# Designing a nanobody against a bacterial GGDEF domain-containing protein

The target, a bacterial GGDEF domain-containing protein: MAQIANLECFKLLIKHEIGELKRIKKDLNLDEHIPGVDNFSIVLLYSEFSLKDYLQSVVSSMRASDIIATLDNFILCLLPGTDKEGGIHLAEGIKDFLGERGYYIVITYPEDGSSYEELMASLELYSSSKGKRVPAL

The starting nanobody, numbered sequentially along its chain: QVQLQESGGGLVQAGGSLRLSCAASGTITIHTLMGWYRQAPGKQREWVAGIAYDGRATYADFVKGRFTISRDNAKNTVFLQMNSLKPEDTAVYYCNRRDLDPYGGEDPWGKGTQVTVSS

Modelled complex:
């Protein structure tokens, strides 16, 4: 099952994942994309419903390497080794389980940015283009 | 690939009951969520209920108290017990599954099972 983190820990784990993926590629002199290894996705899912009664079922259904946090009406997921399509797949699964009509945004390293700051800039861009509120990370 | 096969539909009078079944071939894991949807003619497919591997269920507001979702993980089967049926429940009912493993299988929609509730 996934690990639950507070928001500060969640942000630190994003920065750590970026640093580790860059270190591994540098140390192993790897230029090529390694599917399922050299990426991660962040899912931000807005929910209109109270999550406390169902959060544990979501956590129990996720991978052991996955990280989940909550902030206001958002579920935040950090998904190691996961491309954008995989992040969308998980987001749709949570929506299907909850019957949720809310929105989600998927941000993927390195597709949407190669630093924490670039990823957050992409999040802000997607938020603005959709007219949707997202939490500050 | 997981394939889904719905059954148990039919014609029933208002106030009656039906039990729908959905058999999934393939692998069902702790990551697998199951659900029921329905589609009436000329309408969009709408969510009815969902169930996690641990048996925790979620319901749409319009069916709470009348329908019960359950699952048998050993048989890869999900059920929908429908009681106190109304003519507005008339639809084709579909099950689906979705894994919270990002690379878990994604299933096409099955053929569904027709539920018709006469007044």

All structures and binding outcomes here are computed predictions, not measurements.

## 1. A52R and D54Q

Both replacements fall in the binder's CDR2 loop, where A52 rests against target F97 and D54 hydrogen-bonds to target S57. Predicted binding deteriorates sharply versus the starting design, which remains the incumbent.

The nanobody docks differently, with R52 at target H89 and D96, and Q54 against target D96 and F97. Arginine may be too large for the alanine's space, but neither replacement is tested alone.

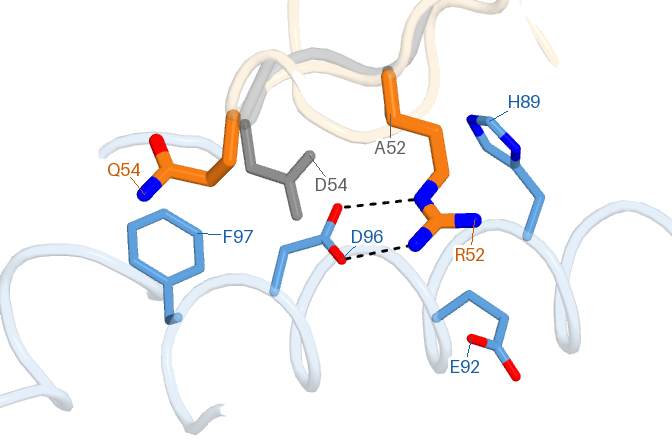
A52R and D54Q near target H89, E92, D96 and F97, with the old binder laid onto the new pose, old side chains gray, new ones orange and target residues blue. Throughout, dashed lines are the polar contacts of just the one model drawn; the text follows the consensus of the predictions, so the two can differ.

## 2. I30R and Y103R

In CDR1, I30 only grazes target S60 and S61; in CDR3, Y103 lies against target T82 and D83 and hydrogen-bonds to the latter. Together, the replacements are expected to raise affinity, and this variant becomes the incumbent.

Binder R30 stays peripheral. R103 forms a salt bridge with target D66, hydrogen-bonds to T82 and touches R63, G86 and L90, while binder D101 gains a salt bridge with target R63. These pairings may outweigh repulsion between R103 and target R63, although R30 could also contribute.

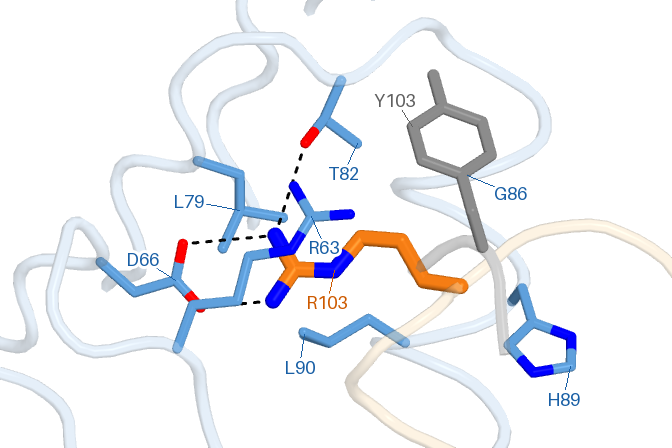
Y103R among target R63, D66, T82, G86 and L90.

## 3. L33F and G104R

L33 in CDR1 sits against target G93 and F97, and G104 in CDR3 brushes target H89. Against the incumbent, the variant is computed to bind worse.

F33 reaches target V58 and S61 as well as F97, and the R104 backbone hydrogen-bonds to target H89. However, binder D101 and R103 lose interactions with target R63, including the salt bridge. The added bulk may unsettle CDR3.

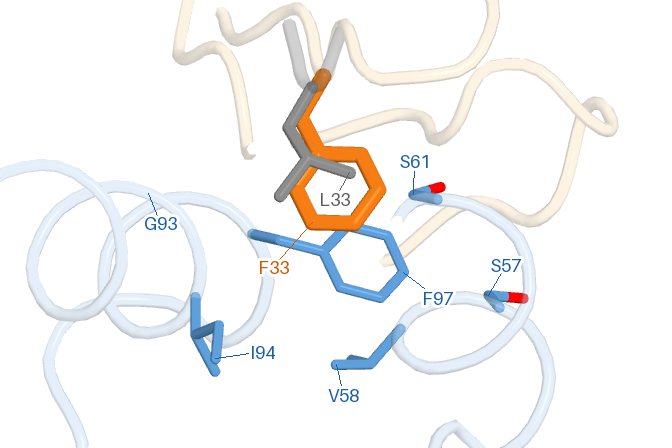
L33F beside target V58, S61, G93 and F97.

## 4. R56L and A57M

In CDR2, R56 lies across target Y54, S57 and F97, while A57 skims target Y54. With both replaced, modeled binding deteriorates versus the incumbent.

L56 keeps the same neighbors, and M57 finds no stable partner on the target. The contacts do not explain the loss.

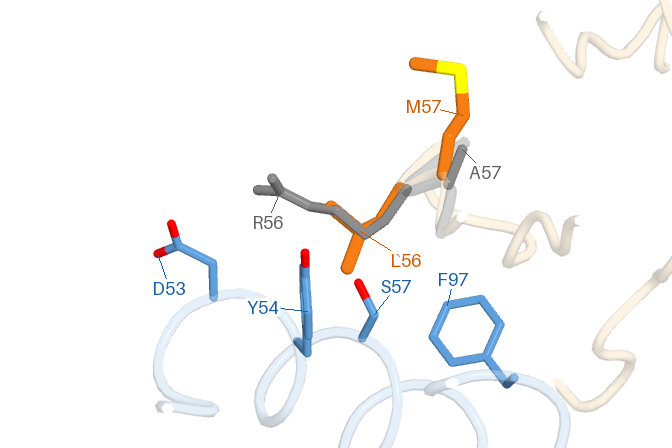
R56L and A57M with target D53, Y54, S57 and F97.

## 5. D54Q and R103N

Binder D54 hydrogen-bonds to target S57, and binder R103 engages target D66, T82 and their neighbors. These replacements are expected to lower affinity greatly.

No reliable binding arrangement emerges, so new contacts cannot be read. Both replacements remove a charge and alter side-chain length, which could disrupt polar contacts in both loops.

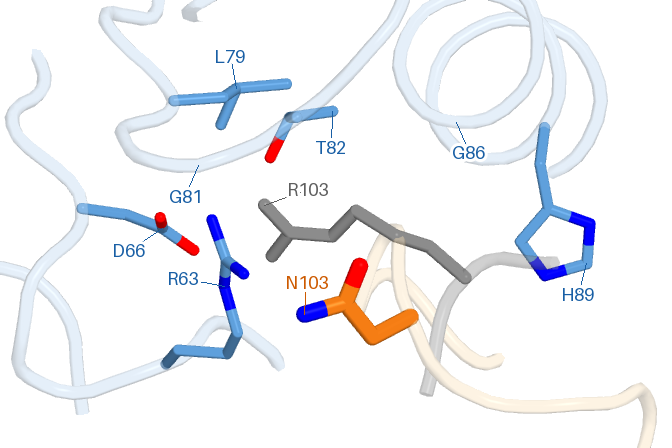
R103N with target R63, D66, T82 and G86.

## 6. R56I

This variant changes only binder R56, the neighbor of target Y54, S57 and F97. Its predicted binding is about equivalent to the incumbent's, and it is not kept.

I56 touches just target Y54. Apparently, this position needs neither arginine's charge nor its reach.

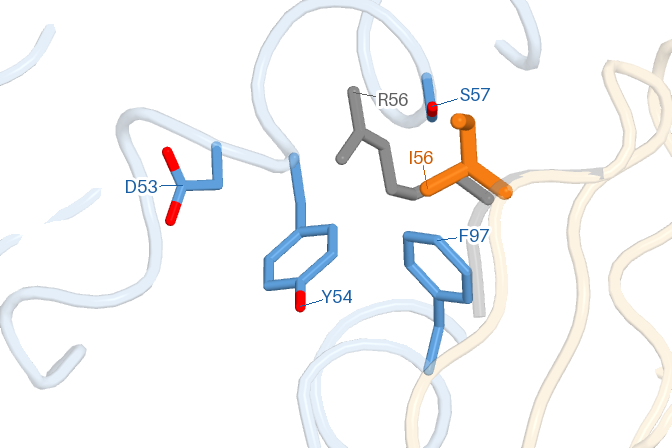
R56I near target D53, Y54, S57 and F97.

## 7. Y59E and R103H

Y59 in CDR2 has no lasting target contact, whereas R103 holds the salt bridge to target D66. With both replaced, computed binding falls far below the incumbent's.

E59 also lacks a steady partner, and H103 merely grazes target R63, G81 and T82. The nanobody shifts, separating binder W47 from target D96 and G99, and binder A52 from target F97. The shorter, mostly neutral histidine is a plausible cause, though the new negative charge at 59 may matter too.

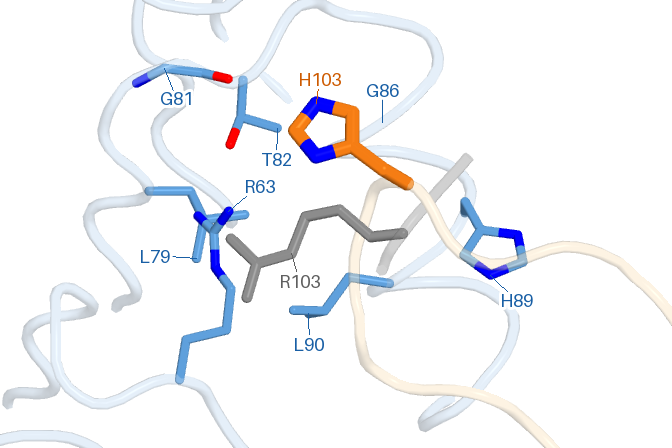
R103H with target R63, G81, T82 and G86.

## 8. L33I

Binder L33, against target G93 and F97, gives way to its isomer. L33I is expected to raise affinity for the target and joins the incumbent.

I33 contacts target D96 and F97. Binder W47, R98 and L100 also gain packing against target L98, E92 and G93, respectively. Branching closer to the backbone probably lets the binder settle more snugly on this target helix while keeping the site hydrophobic.

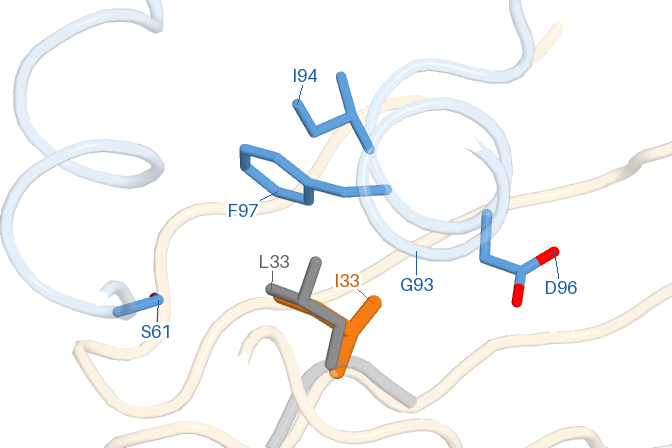
L33I beside target G93, I94, D96 and F97.

## 9. R56I and R98Y

Binder R56 now hydrogen-bonds to the target D53 backbone, besides its earlier packing. R98 in CDR3 runs along target H89, E92 and G93, with a hydrogen bond to H89 and a salt bridge to D96. Relative to the incumbent, the variant is predicted to bind far worse.

I56 touches target Y54 and S57. Y98 meets target G93 and hydrogen-bonds to D96, but loses H89 and the salt bridge. Since R56I alone is neutral in variant 6, suspicion falls on R98Y.

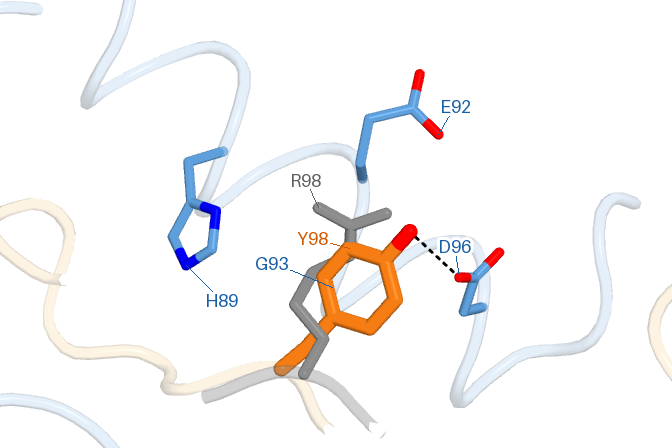
R98Y facing target H89, E92, G93 and D96.

## 10. R98Y and G105P

Both replacements lie in CDR3, where R98 pairs with target D96 and G105 lightly touches target H89. Modeled binding deteriorates versus the incumbent.

P105 remains marginal, while Y98 covers target H89, E92, G93 and D96 without arginine's hydrogen bond or salt bridge. Packing alone seems a poor substitute for positive charge beside these acidic residues.

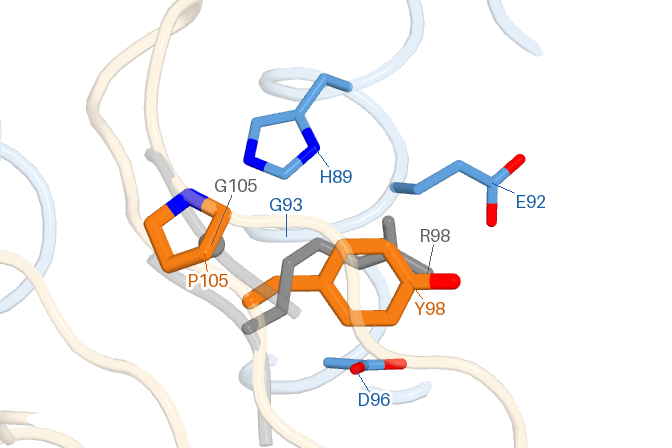
R98Y and G105P with target H89, E92, G93 and D96.

## 11. R56I and G105P

Here the binder exchanges R56, beside target D53, Y54, S57 and F97, and G105, at the edge of target H89. The pair is expected to raise affinity, and both enter the incumbent.

I56 rests against the aromatic target residues Y54 and F97, and binder L100 gains contact with target V58. P105 still hardly touches the target, so any benefit from it may come from stiffening CDR3. Neither replacement is isolated in this background, so the credit belongs to the pair.

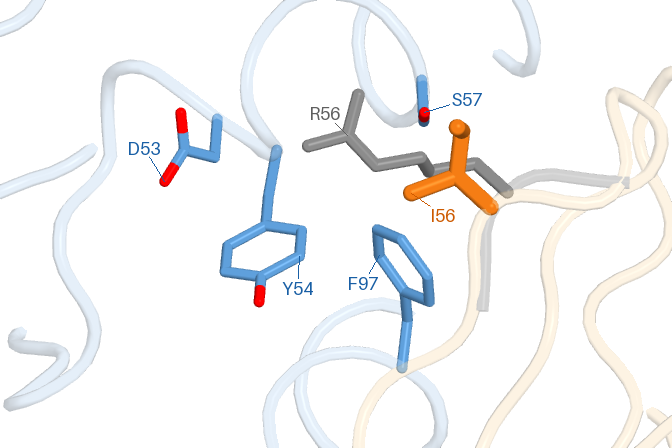
R56I alongside target D53, Y54, S57 and F97.

## 12. I33Y

Binder I33, against target D96 and F97, becomes tyrosine. Compared with the incumbent, computed binding is far worse.

The complex has no dependable modeled arrangement. A large ring probably crowds this site, which also fits the loss in the variant containing L33F.

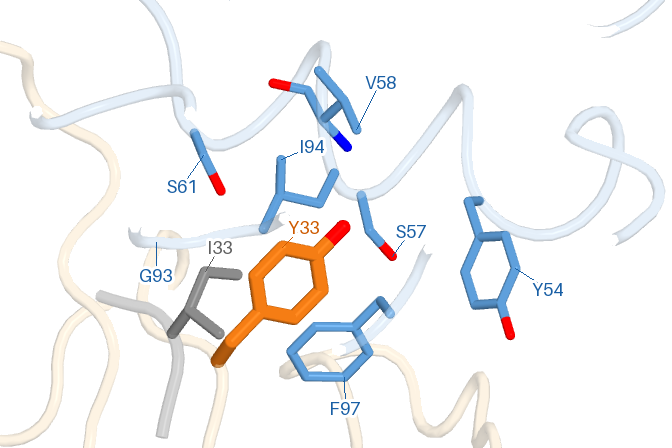
I33Y with target V58, S61, G93, I94 and F97.

## 13. Y59K

Binder Y59 now just brushes target F49. With lysine there, predicted binding holds steady, and the incumbent stays.

K59 makes the same faint contact, suggesting that the tyrosine ring contributes little to the interface.

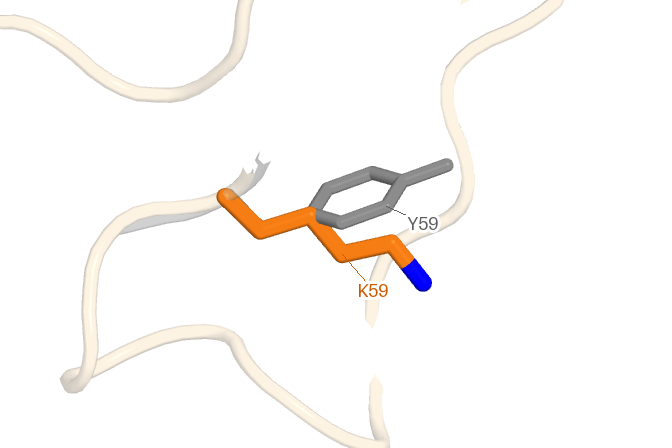
Y59K, with no target residue near enough to draw.

## 14. I56V

Binder I56, against target Y54 and F97, is shortened by one carbon. I56V is expected to leave affinity essentially intact and is not carried forward.

V56 keeps both aromatic partners, so a smaller branched side chain appears sufficient.

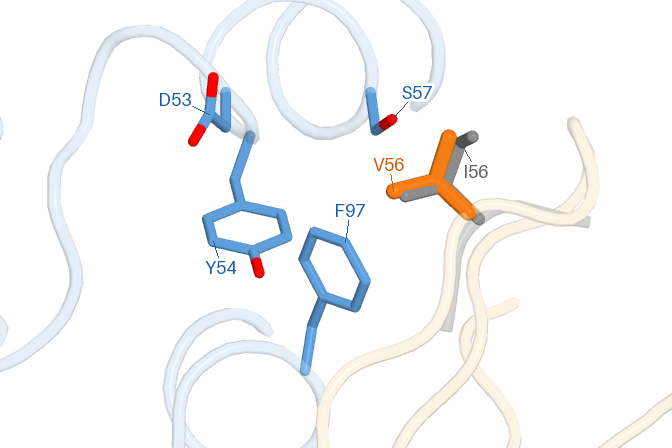
I56V near target D53, Y54, S57 and F97.

## 15. I33S and R98G

Binder I33 and R98 both meet target D96, with I33 also at target F97 and R98 along target H89, E92 and G93. After both replacements, predicted binding deteriorates severely versus the incumbent.

The nanobody cannot be placed with confidence. Losing hydrophobic packing and a salt bridge together probably weakens its hold on the helix, but their shares cannot be separated.

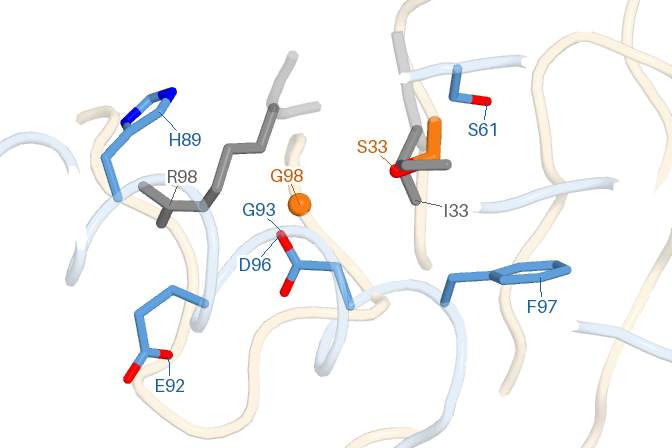
R98G and I33S, laid onto the earlier design's pose, with target H89, E92, G93, D96 and F97.

## 16. R98V

Binder R98, the partner of target H89 and D96, is now replaced alone. Against the incumbent, R98V is computed to bind far worse.

V98 touches only target G93. This isolates the arginine's importance and, with the tyrosine and glycine variants, suggests that the site needs reach and positive charge.

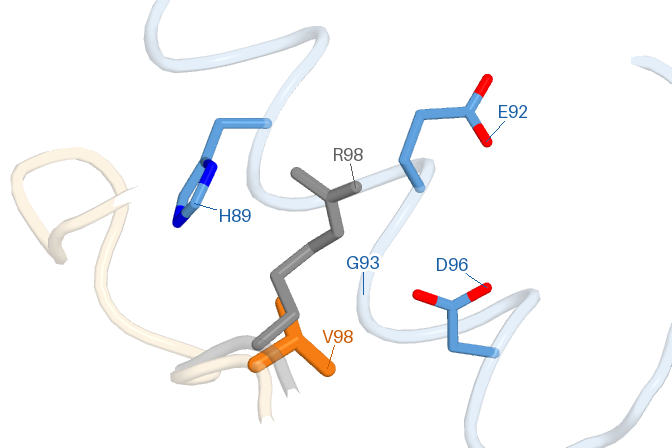
R98V facing target H89, E92, G93 and D96.

## The final design and what the target wants

Variant 11 is the best overall. It carries I30R, L33I, R56I, Y103R and G105P, has a confidently modeled interface, and is predicted to bind far better than the start.

Its sequence: QVQLQESGGGLVQAGGSLRLSCAASGTITRHTIMGWYRQAPGKQREWVAGIAYDGIATYADFVKGRFTISRDNAKNTVFLQMNSLKPEDTAVYYCNRRDLDPRGPEDPWGKGTQVTVSS

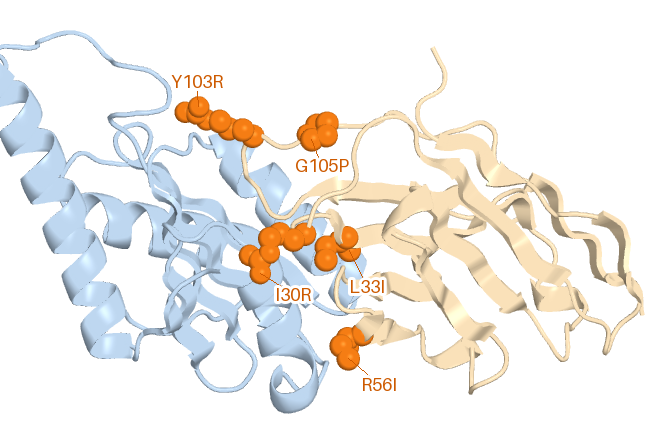
The whole final complex, with the target pale blue, the binder pale orange and side chains that differ from the start as orange spheres.

The predictions favor a binder fitted closely to the target helix spanning H89 to F97. They call for arginine at binder position 98 to pair with target D96, and a compact hydrophobic residue at 33, preferably isoleucine, against target F97. Binder Y37 and W47 also hydrogen-bond to target D96, and binder L100 lies against target V58, M62 and I94, though these positions are untested.

Binder position 56 accepts isoleucine or valine beside target Y54 and F97, and proline at 105 is favored together with I56. Arginine is the favored choice at 103, with caution: it is never changed alone, and in the final complex it hydrogen-bonds to the target G36 backbone instead of pairing with D66.

The predictions argue against aromatic rings at binder position 33 and against removing R98. Less certainly, because the evidence comes from paired replacements, they discourage arginine at 52, glutamine at 54, and asparagine or histidine at 103.